The target was small ribosomal subunit protein uS19, or possibly one domain of it.

Target sequence: MGRSSKKGPYIDPKLKKKIDELNRTGERRVIRTWARDCTIFPEMVGHTIAVHDGRRHVPIYITEQMVGHKLGEFAPTRTYRGHGKDAERTTRRR

Starting minibinder sequence: GPSAEEFAKSKSGIRLFQLLLGIARGMLSEEIKERYLQTDYIKALGLSEEEIDALAEKYAPELRQPYIPNPKKLIEKIYEEIQ

A model of the two together, with the target as the first chain:
């Protein structure tokens, strides 16, 4: 809990190191991370980051509009809100 | 509803993009795809699963690029089609 700023964005050091490395080499491989609370920073743009949701890693392609948001915002956890199959019954409409 | 430009900047636009991209690249498990489909922002679009699959297939050449040059413009284009 004790970050010096107390309310600043969180940048995961392992993830930042990996992003910096890939940017240096020009590689575009998928990076797996558990750091759902990591703020999306500009150097991530164009990479695919697979964010863990408690069960598996969910691949997220980072776009400019995502900068400043948290990675976890785009990899939903297990959802009990609108428990899936009962809330939506997909039938042929077309 | 929002303009295509507004939609492309919104969380809804970004999340539709992630769903379509994941489908087009074969990167989503059945469970994760279902989670996206059940979200309020996807439901609000009024699209069936079949329509979403069709969009992912139609835009697959763009969505499968290792680097997508202008994701906002692609989201705008997709949104204009579903209006």
């Amino acid at each position: 809990m004790g970050r010096s700023s107390k309310k600043g964005p969180y940048i995961d050091p392992k993830l930042k190191k990996k992003i910096d490395e890939l940017n240096r080499t020009g590689e575009r491989r998928v990076i797996r991370t558990w750091a759902r609370d990591c703020t999306i920073f500009p150097e991530m743009v164009g990479h695919t980051i697979a964010v863990h949701d408690g069960r598996r890693h969910v691949p997220i392609y980072i776009t400019e509009q995502m900068v400043g948001h948290k990675l976890g915002e785009f990899a939903p956890t297990r959802t009990y809100r609108g428990h899936g199959k009962d809330a939506e019954r997909t039938t042929r409409r077309r | 509803g929002p303009s295509a430009e507004e939609f492309a900047k919104s969380k809804s636009g970004i999340r539709l993009f992630q769903l379509l991209l994941g489908i087009a690249r074969g990167m989503l498990s059945e469970e994760i795809k279902e989670r996206y489909l059940q979200t309020d922002y996807i439901k609000a679009l009024g699209l069936s699963e079949e329509e979403i699959d069709a969009l992912a297939e139609k835009y697959a050449p763009e969505l499968r690029q290792p680097y997508i040059p202008n994701p906002k413009k692609l989201i705008e284009k997709i949104y204009e089609e579903i209006q």

All structures and binding outcomes described here were computed, and none was checked by experiment.

The first design carried K72V, replacing a lysine in helix 6 of the binder that lay against target Q65. It was expected to be a much weaker binder than its parent, the starting sequence. The variant could not be placed reliably on the target, so the contacts of valine were unknown. A short, β-branched side chain may have suited both the helix and the polar neighbour less well than flexible lysine.

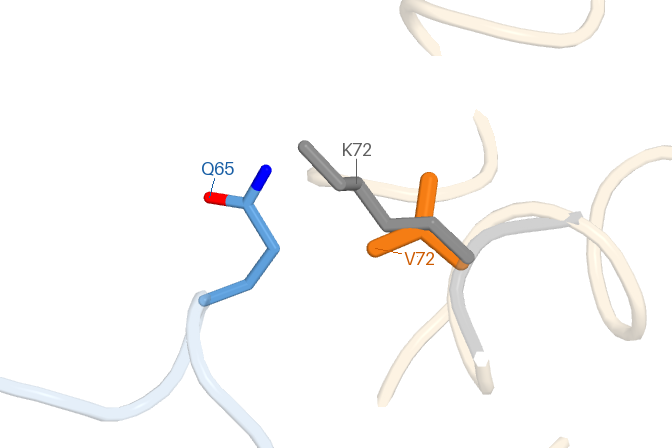
K72V beside target Q65, with the variant laid onto the parent's pose and the old side chain in gray, the new one in orange and target residues in blue. In every panel, a dashed line is a polar contact in that particular model; some don't hold up in repeat predictions, and the text doesn't count them.

Y67D changed a binder loop tyrosine that rested on target R28 and G46. The mutation was expected to hurt badly, and it left the binding mode uncertain. Although aspartate could in principle pair with an arginine, the result suggested that the broad face of the ring mattered more here than a complementary charge.

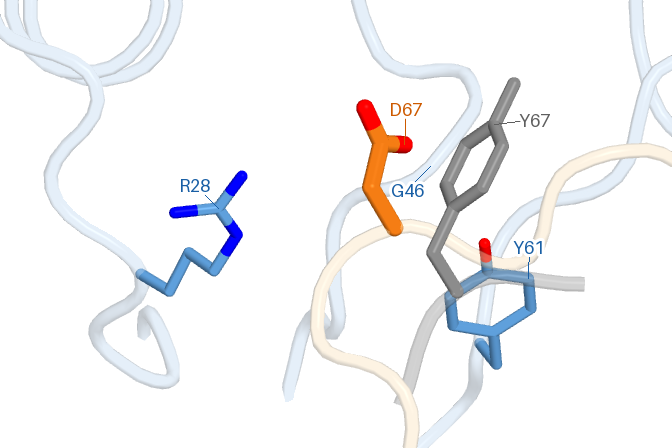
Y67D with target R28, G46 and Y61.

In helix 2 of the binder, K11 formed a salt bridge with target E73, and K11E reversed its charge. Weaker binding was expected. No dependable model of the complex emerged, but the likely cost was the exchange of an attractive pair for neighbouring carboxylates that repelled each other.

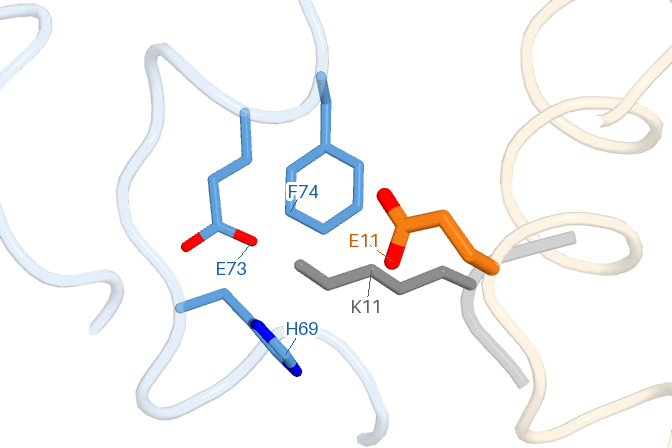
K11E near target H69, E73 and F74, with the variant superposed on the parent's pose.

E31L put leucine in place of a helix 3 glutamate that made salt bridges with target R55 and R56. This design was expected to bind far more weakly than the parent. Its position on the target was unresolved, and the loss probably arose because a hydrocarbon side chain could not balance the positive charge of that target loop.

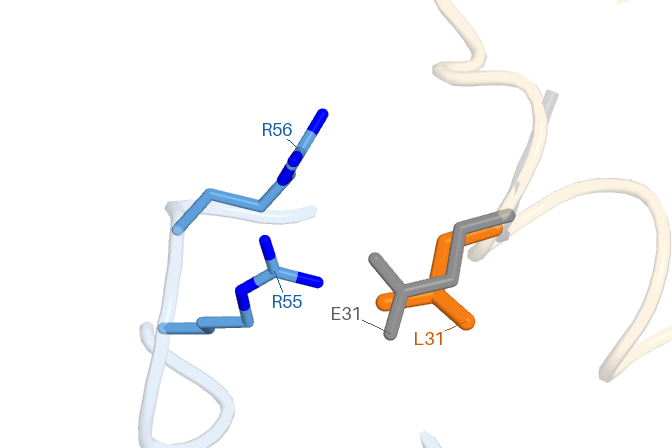
E31L with target R55 and R56, the variant overlaid on the parent's pose.

The next mutation, P71G, removed a proline in binder helix 6 that touched target T63. It was expected to hurt, and the variant had no well-defined docking position. Glycine offers no side chain for packing and frees a backbone that proline restrains, and either effect could have contributed.

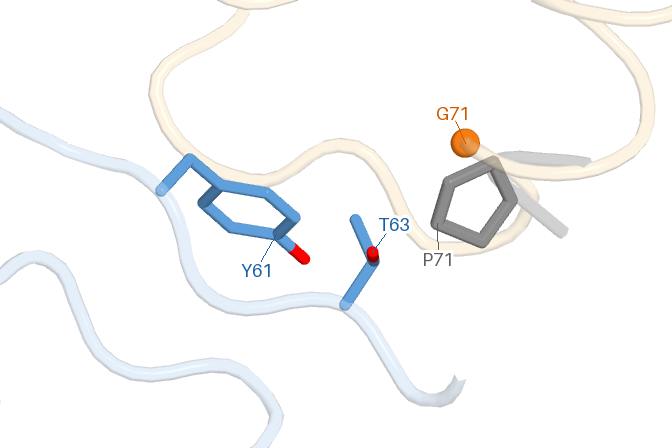
P71G with target Y61 and T63.

E31I returned to the glutamate paired with target R55 and R56, this time with isoleucine. A much weaker binder was again expected, with no trustworthy pose. Since differently shaped hydrophobic residues fared alike, the missing negative charge was the simplest explanation.

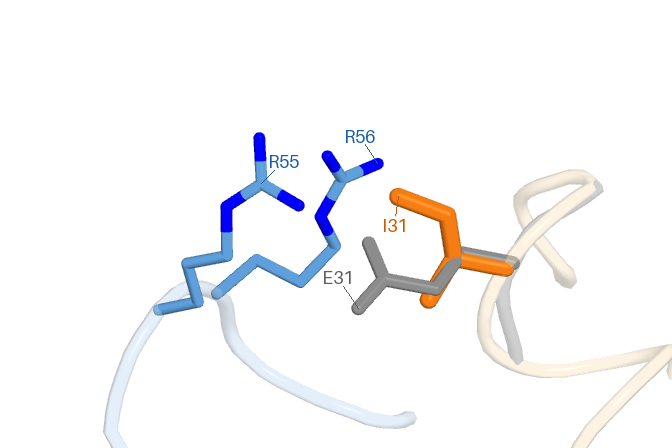
E31I beside target R55 and R56, with the variant set onto the parent's pose.

Q18, in binder helix 2, lay against target I60 and Y61 and hydrogen-bonded to the backbone of Y61. Its mutation to phenylalanine, Q18F, was expected to hurt severely. The complex could not be modelled with confidence. An aromatic ring cannot supply that hydrogen bond, and its bulk may also have crowded the target strand.

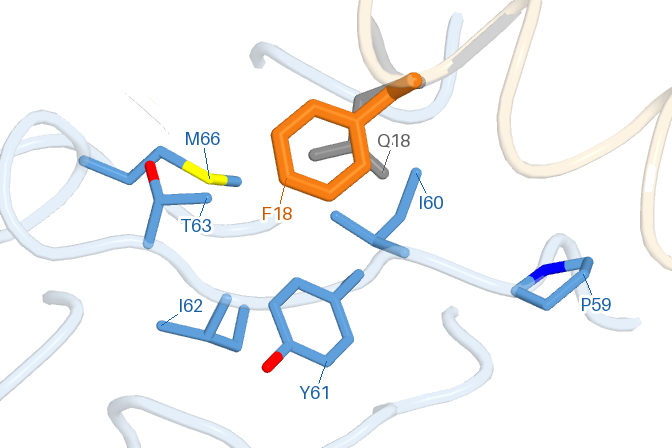
Q18F among target P59, I60, Y61, I62, T63 and M66, with the variant laid onto the parent's pose.

Q18A cut the same side chain back to a methyl group, in place of the amide that reached the backbone of target Y61. This too was expected to be a far weaker binder, and its placement was uncertain. Crowding could not account for alanine, so the two results together pointed to a need for a hydrogen-bonding group.

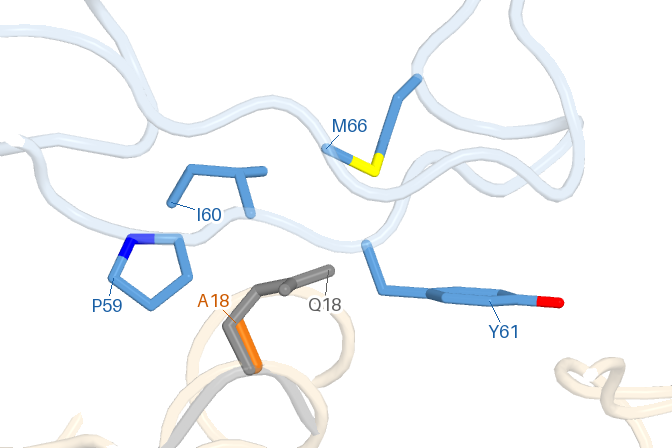
Q18A near target P59, I60, Y61 and M66, with the variant superposed on the parent's pose.

R35Y altered a helix 3 arginine that formed a salt bridge with target D53, hydrogen-bonded to the backbone of target P76 and ran along target T77 and R78. The expected harm was large. Without a reliable pose the cause remained open, though a rigid ring may have been unable to follow the target loop as a flexible chain could.

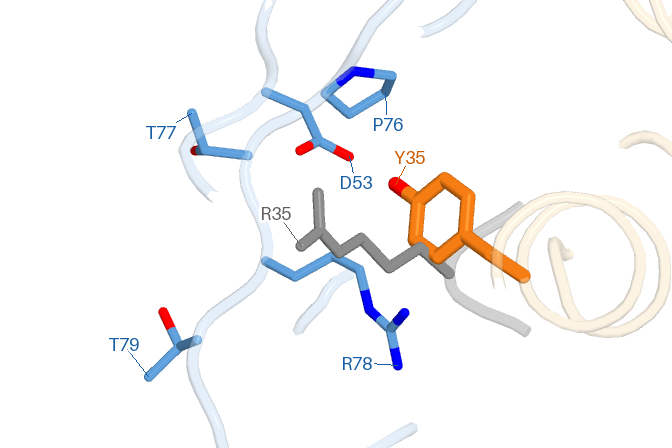
R35Y with target D53, P76, T77, R78 and T79.

Q38N shortened a glutamine in binder helix 3 that had no persistent contact with the target. It was expected to leave binding essentially unchanged, and the parent was retained. Asparagine also stayed clear of the target, consistent with a conservative exchange outside the interface.

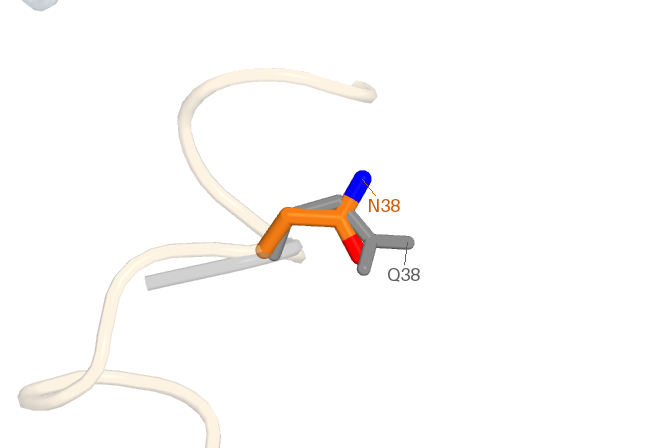
Q38N, with the parent laid onto the new pose and no target residue near enough to be drawn.

Binder R25, in helix 2, only grazed target T48 and Y61. The design carrying R25L was expected to be a weaker binder and could not be docked convincingly. Such marginal contacts did not explain the loss.

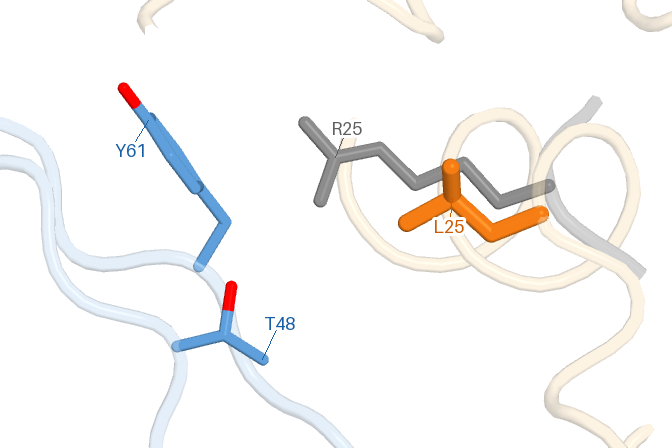
R25L with target T48 and Y61.

One helical turn earlier, L21F replaced a binder leucine that leaned on target Y61. This mutation was expected to help greatly, and the design became the new parent. Phenylalanine kept the contact with Y61 and also reached target T48. The larger ring probably covered more of the exposed strand surface while keeping the position nonpolar.

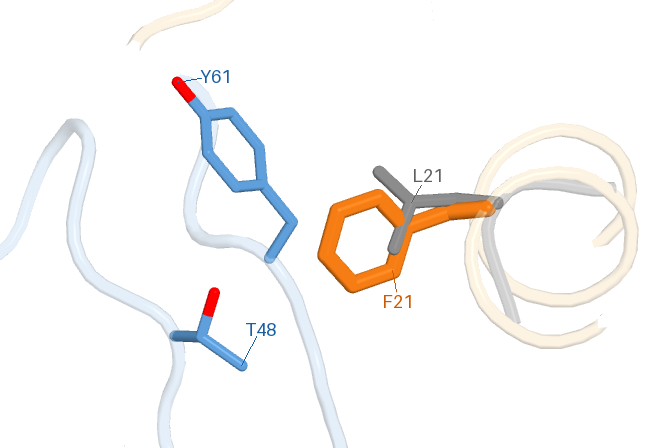
L21F with target T48 and Y61, the parent overlaid on the new pose.

On this F21 background, T39S removed a methyl group from a binder loop residue that made no lasting contact with the target. It was expected to hurt and was not kept. Serine made no stable contact either, but binder I32 lost its contact with target R56. The effect may therefore have been indirect, through a shift in the adjoining helix 3.

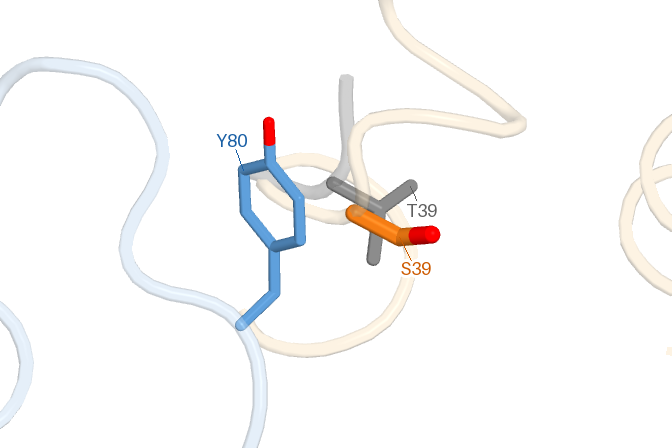
T39S with target Y80.

Q18N shortened the binder glutamine that touched target I60 and Y61 and bonded to the Y61 backbone, while preserving its amide. The design was expected to bind about as well as the parent, which stayed in place. Asparagine retained the hydrogen bond and the contact with I60. It no longer packed against Y61, and binder Y36 lost its hydrogen bond to the backbone of target F74. Set beside phenylalanine and alanine, this suggested that the amide mattered more than the exact length, although asparagine was tested in a parent that already had F21.

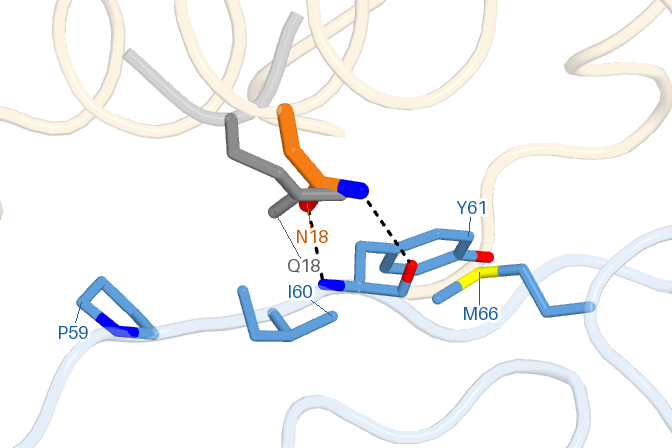
Q18N with target P59, I60, Y61 and M66.

R35M placed methionine at the binder arginine that paired with target D53, bonded to the P76 backbone and lay along T77 and R78. In this parent the arginine also sat near the like charge of target R55. The design was expected to be a stronger binder, and M35 was carried forward with F21. Methionine gave up the salt bridge and hydrogen bond but nestled against target P76, T77 and R78. Those polar bonds thus appeared dispensable, at least on this background. A slender, neutral chain probably followed the loop without repelling its arginines, whereas tyrosine, also neutral, may have had the wrong shape.

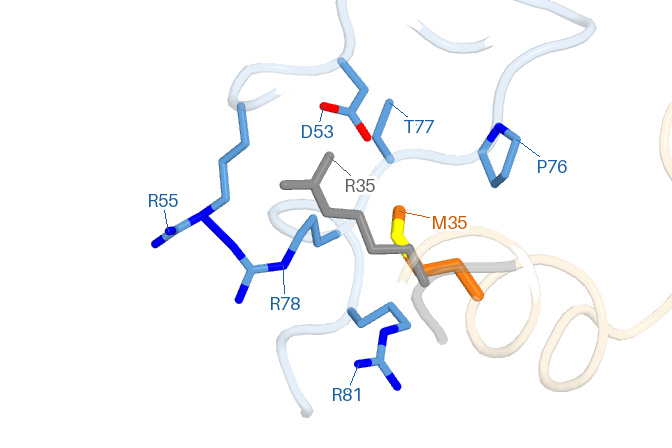
R35M with target D53, R55, P76, T77, R78 and R81.

I32T exchanged a helix 3 isoleucine, which touched target R56 and V58, for a smaller, more polar residue. It was expected to help, and it was added to the parent. Threonine remained against V58 but no longer reached R56. The contacts did not explain the gain, though a hydroxyl group may have been better suited to this charged neighbourhood.

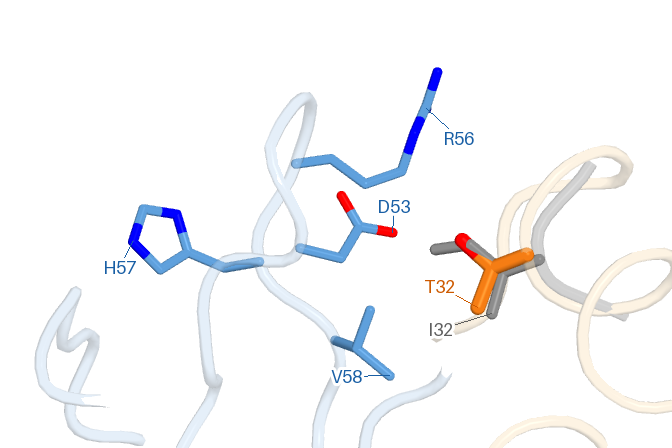
I32T with target D53, R56, H57 and V58.

The best design overall was L21F/I32T/R35M, which had a confidently modelled interface and was expected to be a far stronger binder than the starting sequence.

Final sequence: GPSAEEFAKSKSGIRLFQLLFGIARGMLSEETKEMYLQTDYIKALGLSEEEIDALAEKYAPELRQPYIPNPKKLIEKIYEEIQ

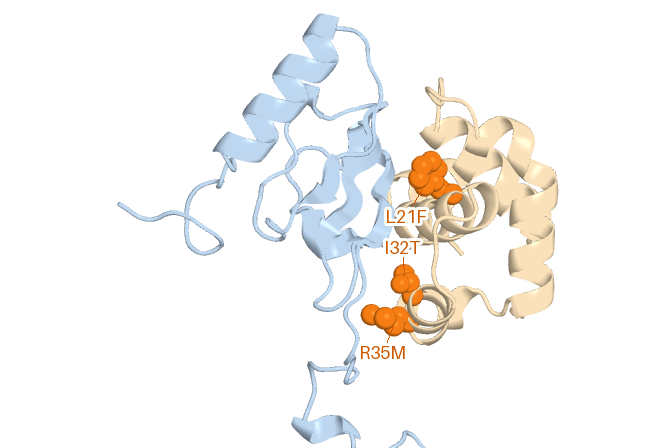
The whole final complex, with the target in pale blue, the binder in pale orange and the side chains that differ from the start as orange spheres.

Taken together, the predictions favored a binder that covered the target strand around Y61 with nonpolar side chains and hydrogen-bonded to its backbone. This meant an aromatic ring at binder position 21, spanning target T48 and Y61, and an amide at position 18. Around this centre, they favored tyrosine at 67 against target R28 and G46, proline at 71 against target T63, and complementary charges, with K11 facing target E73 and E31 facing target R55, R56 and, in the best design, R78. In binder helix 3, they preferred flexible, neutral methionine at 35 along target P76 to R78, and threonine at 32 beside target V58. Binder I14, R15, Y36 and I68 also held the modelled interface but were never varied.

The predictions disfavored reversing the charge at binder position 11, nonpolar residues at 18 or 31, tyrosine at 35, aspartate at 67 and glycine at 71. They also favored leaving binder R25, T39 and K72 alone, even though these made little or no contact in the best design.